User: What does the binder cover on this target, a DUF4398 domain-containing protein from Archaea? The binder is a nanobody, and residues in both chains are numbered sequentially along the sequences shown.
Target sequence: MADEKGGKQMAAFLIKKGDYLSGLAVTHAQSAEHEKAKKLYLQAASWYKKAGAEEKKKGAISLAREQASLEQEADK
Starting nanobody: QVQLVESGGGSVQAGGSLRLSCAASGRTFRYYNMAWFRQAPGKERENVAVITWLNGKTYYAESVKGRFTISRDNAKNTVYLQMNSLKPEDTAVYYCAASGAFEGGLREPSRYAYWGQGTQVTVSS

Computed backbone of the complex, before any changes:
Amino acid sequence: MADEKGGKQMAAFLIKKGDYLSGLAVTHAQSAEHEKAKKLYLQAASWYKKAGAEEKKKGAISLAREQASLEQEADK
Amino acid sequence: QVQLVESGGGSVQAGGSLRLSCAASGRTFRYYNMAWFRQAPGKERENVAVITWLNGKTYYAESVKGRFTISRDNAKNTVYLQMNSLKPEDTAVYYCAASGAFEGGLREPSRYAYWGQGTQVTVSS
């Protein structure tokens, strides 16, 4: 009982950390700071992994990869 | 490169309907929260509707509830805005926008990194 309740509270906390980082990533993406945005999405994915939030983890990794591609285009 | 292209705008008489489409380039569309914003002359850009990527939850500006419907089709990389019972005050340039922020502030333009060029909707009396 307490273990399940603590697990849900911990997961919600970890998801909140990931969500915050995904928001910061958008700010950097808007400024064409793609390497920073990529790193923030990867950090968000790490928090989502710890939370068991598999779909958000997959989304964060996918958006990080997109930022990496945008960085390569910008480095011309 | 993520690009958004709106279509479906035009002129219609009050009471009419229009359906806007927004086609997205790129392979990551399914992971973006999508929104429609609009801007009338001399006014600030305002959120009209949001649809989330994870569970498809929708949010609407109070002024359009019951009249507008946002939807998405991940297979076509497209988001839609069905606009019914149009009023002259709906006249604006409508913008499609994409956010890589997963939660929080999804009605705020500052949460959206990618924007279309806009499509004009004109509703005459």
């Amino acid at each position: 009982m307490a273990d399940e309740k603590g697990g849900k509270q911990m997961a919600a906390f970890l998801i909140k950390k990931g969500d915050y980082l995904s928001g910061l990533a958008v700010t950097h993406a808007q400024s064409a700071e793609h390497e920073k945005a990529k790193k923030l999405y990867l950090q968000a994915a790490s928090w989502y992994k710890k939370a068991g939030a598999e779909e958000k983890k997959k989304g964060a990794i996918s958006l990080a990869r997109e930022q990496a591609s945008l960085e390569q285009e910008a480095d011309k | 490169q993520v690009q958004l292209v709106e279509s479906g705008g035009g002129s219609v008489q009050a009471g009419g309907s229009l359906r806007l489409s927004c086609a997205a380039s790129g392979r990551t569309f399914r992971y973006y929260n999508m929104a429609w914003f609009r801007q009338a002359p001399g006014k600030e850009r305002e959120n009209v509707a949001v649809i989330t990527w994870l569970n498809g939850k929708t949010y609407y500006a109070e002024s359009v509830k019951g009249r507008f419907t946002i939807s998405r089709d991940n297979a076509k990389n497209t988001v839609y805005l069905q606009m019914n019972s149009l009023k002259p005050e709906d006249t604006a340039v409508y913008y499609c926008a994409a956010s890589g922020a997963f939660e929080g502030g999804l009605r705020e333009p500052s949460r959206y990194a990618y924007w279309g060029q806009g499509t004009q909707v004109t509703v005459s009396s």

Advisor: It covers a helical surface that mixes greasy patches (Val26, Leu63, Leu70) with polar and charged residues (Asp19, Gln30, Tyr41, Tyr48, Glu55, Lys56, Glu66). All three binding loops, CDR1 to CDR3, take part. Nothing here was measured in a lab: the structures are computed, and each effect is called from a structure prediction model's interface score. The starting design is the first template.

User: Start in CDR3. What does asparagine in place of Phe102 do?

Advisor: It is predicted to bind worse, so the template stands. Phe102 lies against Ser22, Tyr48, Lys56, Gly59, Ala60 and Leu63 of the target, and its backbone hydrogen-bonds to Ser22. Asn102 keeps that backbone bond and adds a hydrogen bond to Tyr48, but otherwise touches only Lys56. The likely reason is that a small polar side chain can't replace the broad greasy contact of phenylalanine.

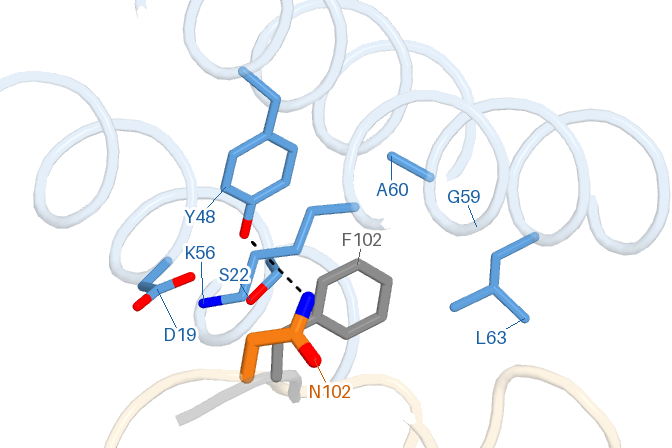
Asparagine in place of Phe102, with the old side chain in gray, the new one in orange and target residues including Ser22, Tyr48, Lys56 and Leu63 in blue. These views use one predicted model apiece and draw its polar contacts as dashes; the text counts only contacts that most of the models share.

User: And serine in place of Ala101, next door?

Advisor: This one is superior by the score, and Ser101 joins the template. Ala101 only grazes Ser22, Gly23, Val26 and Tyr41, whereas Ser101 makes firmer contact with Val26. Nearby, Thr28 gains contact with Ser62, and Glu103 with Tyr20. Perhaps a small, uncharged side chain suits this tight spot, though the contact changes are modest.

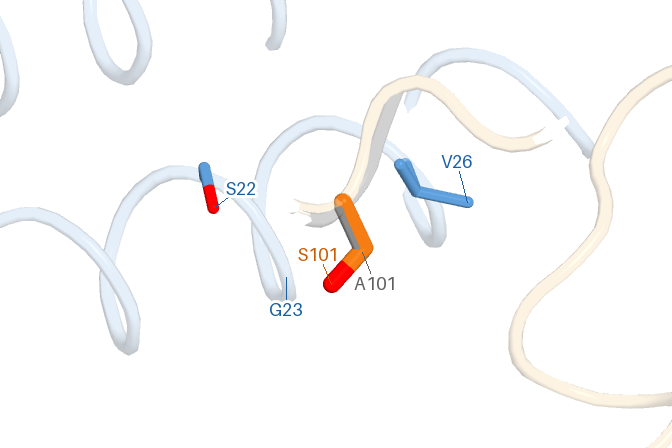
Serine in place of Ala101, near target residues Ser22, Gly23 and Val26.

User: Now three mutations together: isoleucine in place of Thr28 and leucine in place of Tyr32, both in CDR1, and histidine in place of Phe102.

Advisor: The trio is predicted to bind far worse and is dropped. Thr28 and Tyr32 each hydrogen-bond to Glu66 in the template; neither replacement does, and Leu32 only brushes Leu63. His102 reaches Asp19 and Tyr48 but leaves Lys56, Gly59, Ala60 and Leu63. Losing polar partners for Glu66 probably hurts, but the round can't divide the blame.

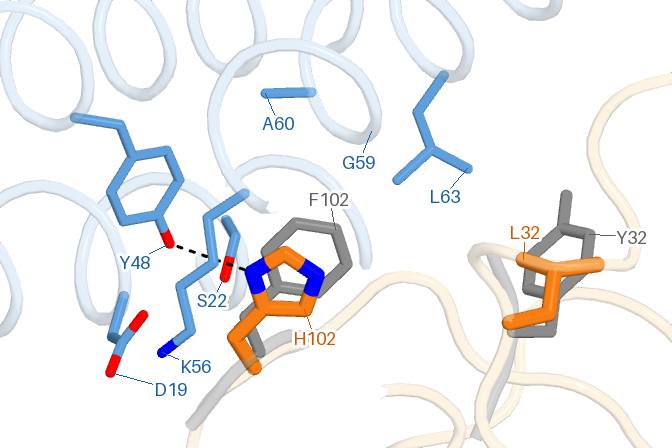
Histidine in place of Phe102 and leucine in place of Tyr32, with target residues including Asp19, Tyr48, Lys56 and Leu63.

User: What about valine in place of Tyr32, together with tryptophan in place of Leu54 in CDR2?

Advisor: Far inferior by the score; the template is unchanged. Tyr32 touches Leu63 and hydrogen-bonds to Glu66, while Leu54 rests on Glu55 and Lys56. Neither new side chain holds a steady contact, and Thr28 loses its hold on Glu66 as well. Valine has no side-chain group able to hydrogen-bond, which may explain part of the loss.

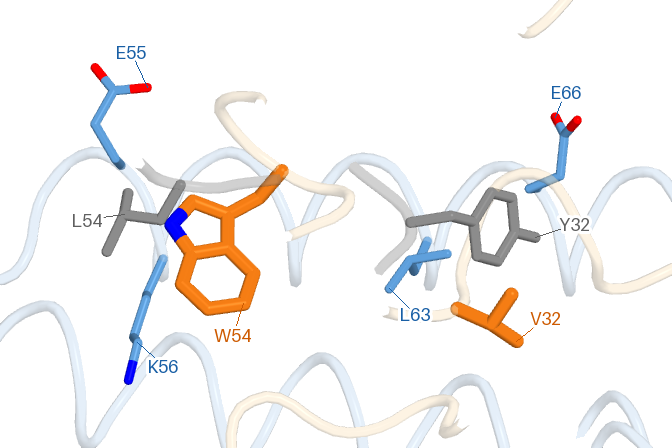
Valine in place of Tyr32 and tryptophan in place of Leu54, near Glu55, Lys56, Leu63 and Glu66 of the target.

User: Try leucine in place of Thr28, with asparagine in place of Phe102.

Advisor: That pair, too, is predicted to bind far worse and isn't kept. Leu28 still touches Ser62 and Glu66 but gives up Leu63 and the hydrogen bond to Glu66. Asn102 contacts Asp19 and Lys56 and bonds to Tyr48, yet loses most of phenylalanine's greasy contact, which is a plausible cause given that asparagine here also scored worse on its own.

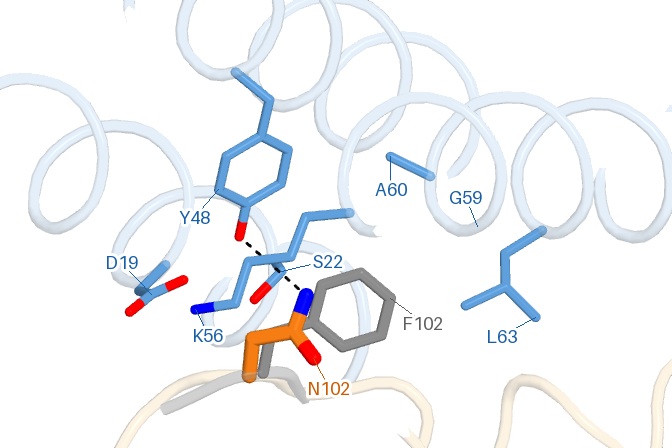
Asparagine in place of Phe102, among target residues including Asp19, Ser22, Tyr48, Lys56 and Leu63.

User: Further along CDR3, how does arginine in place of Tyr112 fare?

Advisor: Much worse, by prediction, so Tyr112 stays. Its backbone hydrogen-bonds to Gln30 of the target. With Arg112 the model can't place the binder reliably, so there are no new contacts to read and the cause remains open.

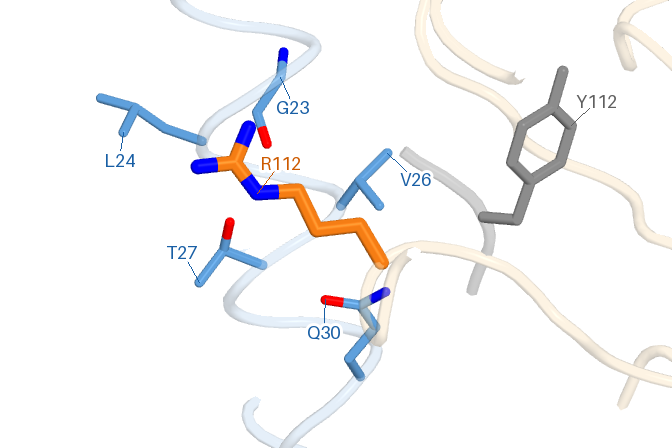
Arginine in place of Tyr112, laid onto the earlier design's pose, near target residues including Gly23, Val26, Thr27 and Gln30.

User: Aspartate in place of Trp53, in CDR2?

Advisor: The mutant is far inferior by the score and is set aside. Trp53 spreads over Glu55 and Lys56, but Asp53 has no steady contact with the target, and Thr28 loses Leu63. Losing the large aromatic surface is the simplest explanation.

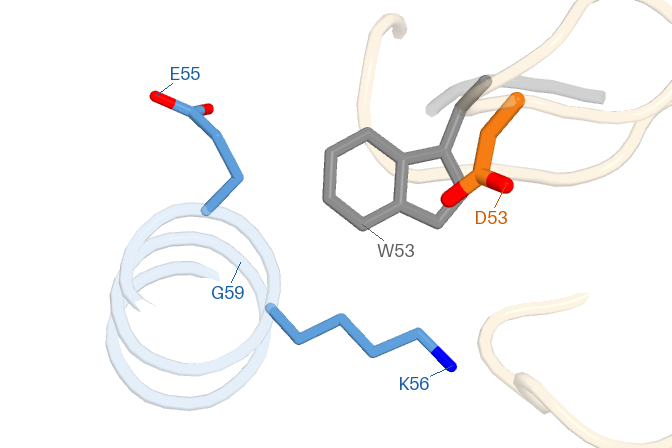
Aspartate in place of Trp53, near Glu55, Lys56 and Gly59 of the target.

User: Serine in place of Gly100?

Advisor: A large predicted loss in binding, for a single small mutation; Gly100 remains. Its backbone hydrogen-bonds to Tyr41 of the target. The Ser100 variant gets no trustworthy placement, so the contacts don't say why it fails.

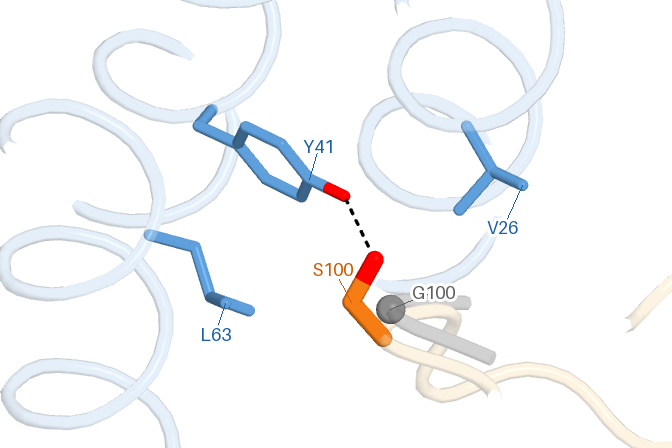
Serine in place of Gly100, near Val26, Tyr41 and Leu63 of the target.

User: Two serines next, in place of Tyr31 in CDR1 and Glu103 in CDR3.

Advisor: Together they are predicted to bind far worse, and the template holds. Tyr31 covers Lys58, Gly59, Ser62 and Leu63; Ser31 keeps Gly59 and Leu63 and hydrogen-bonds to Ser62. Glu103 touches Asp19 and Tyr20, while Ser103 merely skims Asp19, Ser22 and Gly23. Thr28 also loses Ser62, Leu63 and its bond to Glu66, though Trp53 gains Gly59. Serine's smaller size may leave too little contact at both sites.

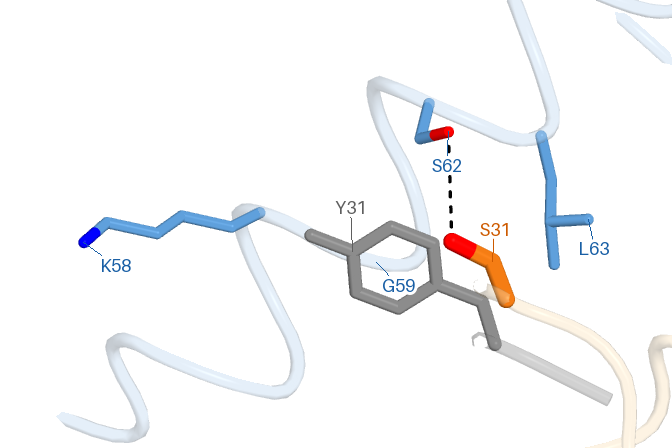
Serine in place of Tyr31, near Lys58, Gly59, Ser62 and Leu63 of the target.

User: Then aspartate in place of both Ser101 and Glu103, plus phenylalanine in place of Tyr112.

Advisor: By the score this triple is far inferior, so none of it carries forward. The template has Ser101 on Val26, Glu103 on Asp19 and Tyr20, and Tyr112's backbone bonded to Gln30. No dependable pose emerges for the variant, and the round can't tell which mutation is responsible.

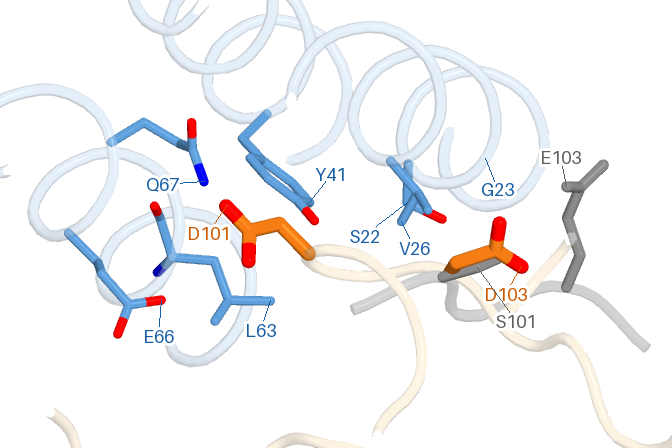
Aspartate in place of Glu103 and Ser101, laid onto the earlier design's pose, near target residues including Ser22, Gly23, Val26 and Tyr41.

User: Valine in place of Gly100, with tyrosine in place of Phe102?

Advisor: Predicted binding is far worse, and both original residues stay. Gly100 offers its backbone bond to Tyr41, and Phe102 its wide contact around Lys56 and Leu63. The model is unsure where the variant sits, so neither change can be singled out.

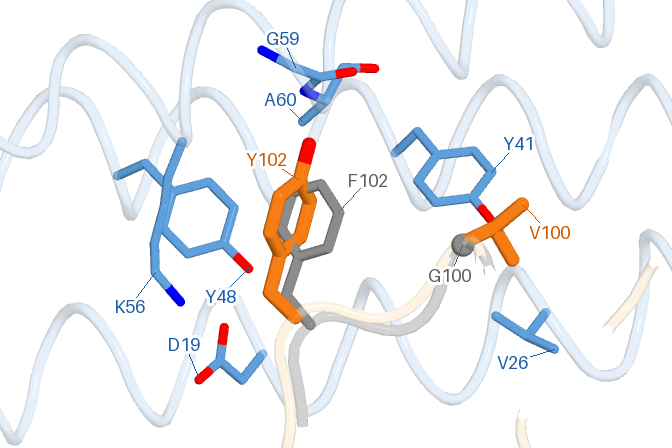
Tyrosine in place of Phe102 and valine in place of Gly100, near target residues including Asp19, Tyr41, Tyr48 and Lys56.

User: Lysine in place of Thr28, threonine in place of Tyr31 and methionine in place of Gly100?

Advisor: This combination is also predicted to bind far worse, and it goes no further. At stake are Thr28's bond to Glu66, Tyr31's contacts from Lys58 to Leu63 and Gly100's backbone bond to Tyr41. Without a reliable pose, what becomes of them is unknown, as is the share each mutation has in the result.

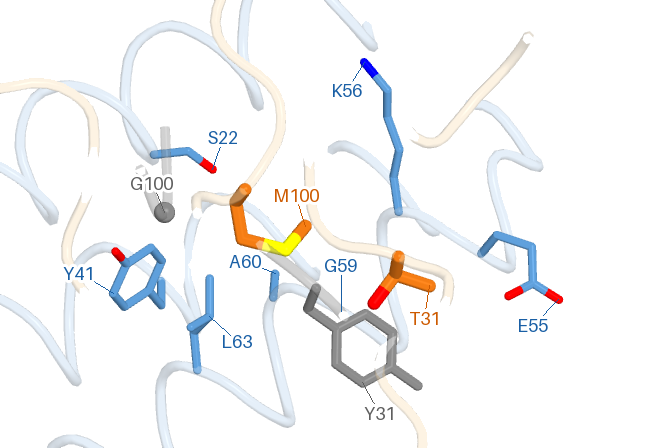
Methionine in place of Gly100 and threonine in place of Tyr31, near target residues including Tyr41, Lys56, Gly59 and Leu63.

User: Take aspartate in place of Ser101 alone.

Advisor: On its own it is far inferior by the score, and Ser101 is retained. Ser101 sits on Val26; the Asp101 variant has no pose worth reading. A negative charge beside greasy Val26 is a likely problem, but that is inference.

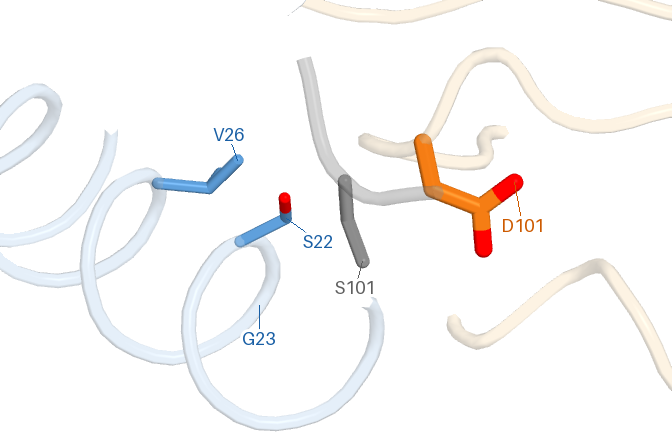
Aspartate in place of Ser101, near Ser22, Gly23 and Val26 of the target.

User: Threonine in place of Ser99, with methionine in place of Gly100?

Advisor: The pair is predicted to bind better, so Thr99 and Met100 enter the template alongside Ser101. Thr99 just grazes Val26, where Ser99 had no steady contact. Met100 keeps the backbone bond to Tyr41 and adds contact with Leu63, a plausible benefit from a long greasy side chain. There is a trade: Tyr32 loses Leu63 and Glu66, and the backbone bond to Gln30 passes from Ser110 to Ala113. Neither mutation can be credited alone.

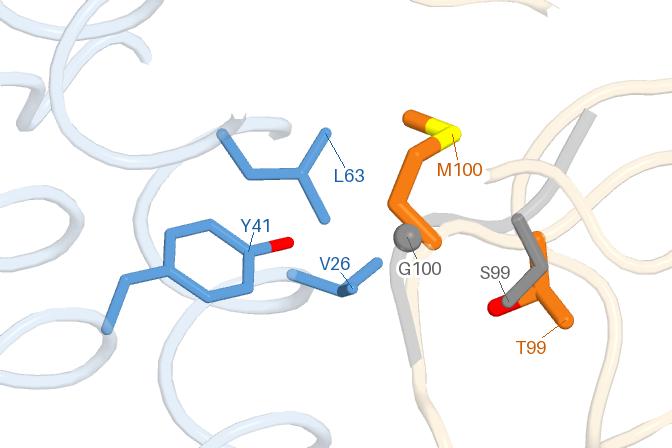
Methionine in place of Gly100 and threonine in place of Ser99, near Val26, Tyr41 and Leu63 of the target.

User: Against that template, glutamate in place of Thr28, isoleucine in place of Arg30 and threonine in place of Ser101?

Advisor: Far worse predicted binding; all three are discarded. Thr28 bonds to Glu66, Arg30 lies near Glu55, and Ser101 brushes Asp19, Ser22, Gly23 and Val26. The new pose is unreliable. Glu28 may repel Glu66, since both are negative, but the other two mutations could matter as much.

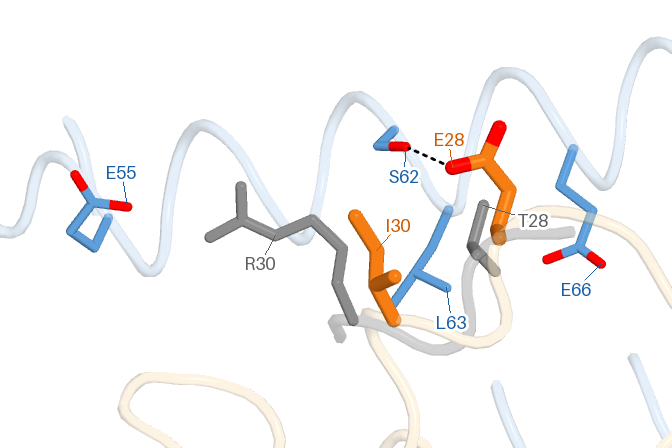
Glutamate in place of Thr28 and isoleucine in place of Arg30, near Glu55, Ser62, Leu63 and Glu66 of the target.

User: Glutamine in place of Ala113, near the end of CDR3?

Advisor: The score barely moves, so the template keeps Ala113. Gln113 retains the contact and backbone bond to Gln30 and adds contact with Val26, which Met100 now touches too. Those extra contacts bring no predicted gain.

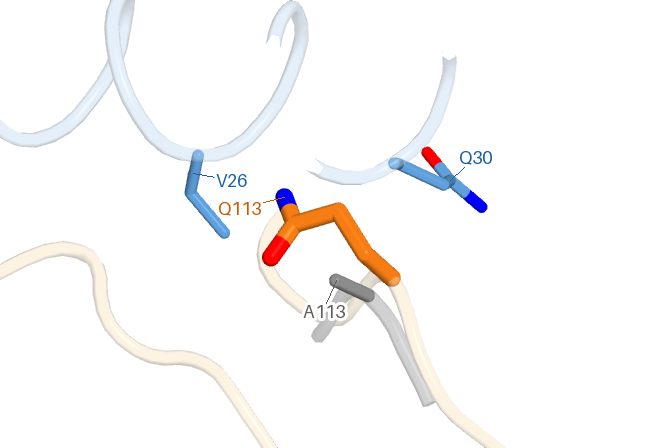
Glutamine in place of Ala113, near Val26 and Gln30 of the target.

User: Aspartate in place of Tyr31, serine in place of Leu54 and glycine in place of Met100?

Advisor: As a set they are far inferior by the score, and the template survives intact. Tyr31 covers Gly59, Ser62 and Leu63, Leu54 rests on Lys56, and Met100 reaches Leu63. The variant's pose is too uncertain to show which loss counts.

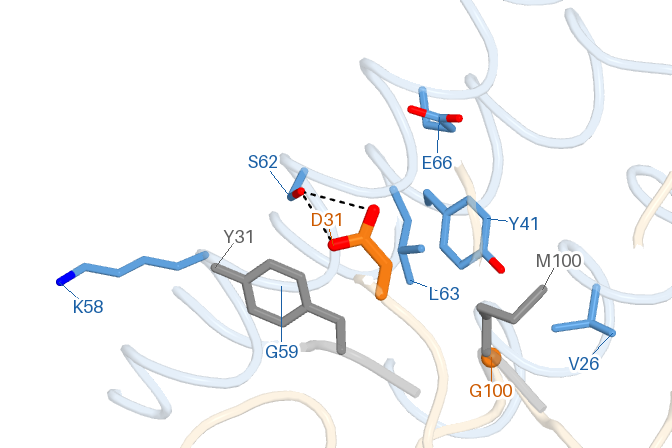
Aspartate in place of Tyr31 and glycine in place of Met100, near target residues including Tyr41, Lys58, Gly59 and Leu63.

User: Tryptophan in place of Tyr31, with glutamine in place of Leu54?

Advisor: The double mutant is predicted to bind far worse and is rejected. Trp31 keeps tyrosine's contacts and adds Lys58, but Gln54 only skims Glu55 and Lys56, and Phe102 loses Ser22. Swapping greasy leucine for polar glutamine may weaken the hold on Lys56, though so large a drop isn't really explained.

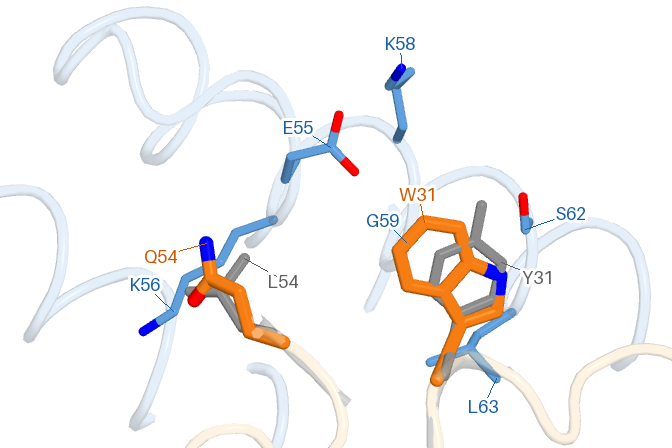
Tryptophan in place of Tyr31 and glutamine in place of Leu54, near target residues including Glu55, Lys56, Lys58 and Leu63.

User: Glycine in place of Met100, isoleucine in place of Gly105 and glutamine in place of Ala113?

Advisor: The three together are superior by the score and become the template. Gly100 keeps the backbone bond to Tyr41 but gives up Leu63. Tyr32 regains Leu63 and its hydrogen bond to Glu66, perhaps because removing bulky methionine makes room. Gln113 touches Val26 and Gln30, and Ser110's backbone bonds to Gln30 again. Phe102 loses Lys56. Ile105 has no steady target contact, so its role is unclear.

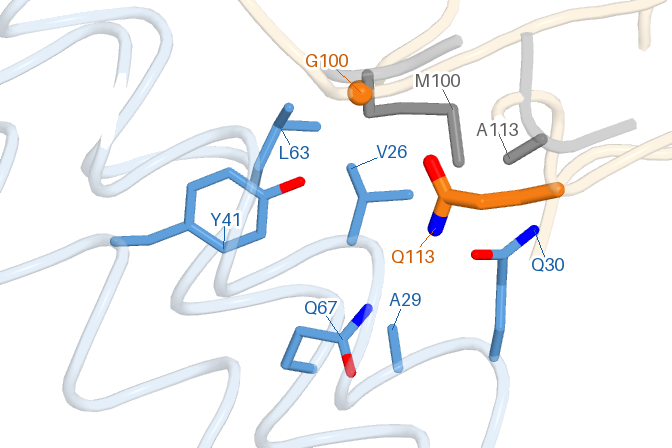
Glycine in place of Met100 and glutamine in place of Ala113, near target residues including Val26, Gln30, Tyr41 and Leu63.

User: Which design is best overall, and how does it differ from the start?

Advisor: This latest template is, and its predicted binding is far better than the start's. It carries Thr99, Ser101, Ile105 and Gln113, with glycine at 100 as in the beginning.
Best design: QVQLVESGGGSVQAGGSLRLSCAASGRTFRYYNMAWFRQAPGKERENVAVITWLNGKTYYAESVKGRFTISRDNAKNTVYLQMNSLKPEDTAVYYCAATGSFEGILREPSRYQYWGQGTQVTVSS

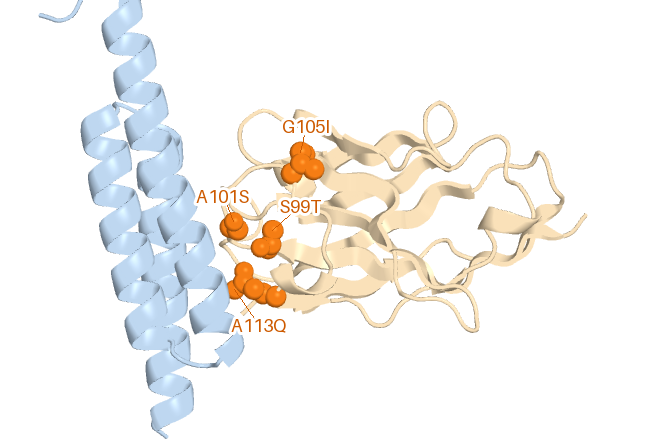
The whole final complex, with the target in pale blue, the binder in pale orange and the side chains that differ from the start as orange spheres.

User: So what does this target want from a binder?

Advisor: The predictions favor a large greasy aromatic at 102, set among Ser22, Tyr48, Gly59, Ala60 and Leu63. Asparagine alone is worse there; histidine and tyrosine failed only in company. They also favor tryptophan at 53 over Glu55 and Lys56, where aspartate alone fails badly.

At 101, small and uncharged looks best: serine beats alanine, aspartate fails alone, and threonine failed in a mixed set. Glycine is the safer choice at 100, since serine alone fails, though methionine was tolerated beside Thr99. Keep Tyr112, as arginine alone is very poor.

In CDR1, Thr28 and Tyr32 both offer hydrogen bonds to Glu66, and Tyr31 covers Gly59, Ser62 and Leu63. Every replacement tried at these three positions lost, as did every one at Leu54, but always in combination, so keeping the originals is prudent rather than proven. The same doubt covers Arg30 and Glu103. Gln113 is neutral by itself in the one template where it was tested alone, and the separate contributions of Thr99 and Ile105 are unknown. Above all, avoid placing a negative charge at 101 or 53, or trading away the aromatic surface at 102.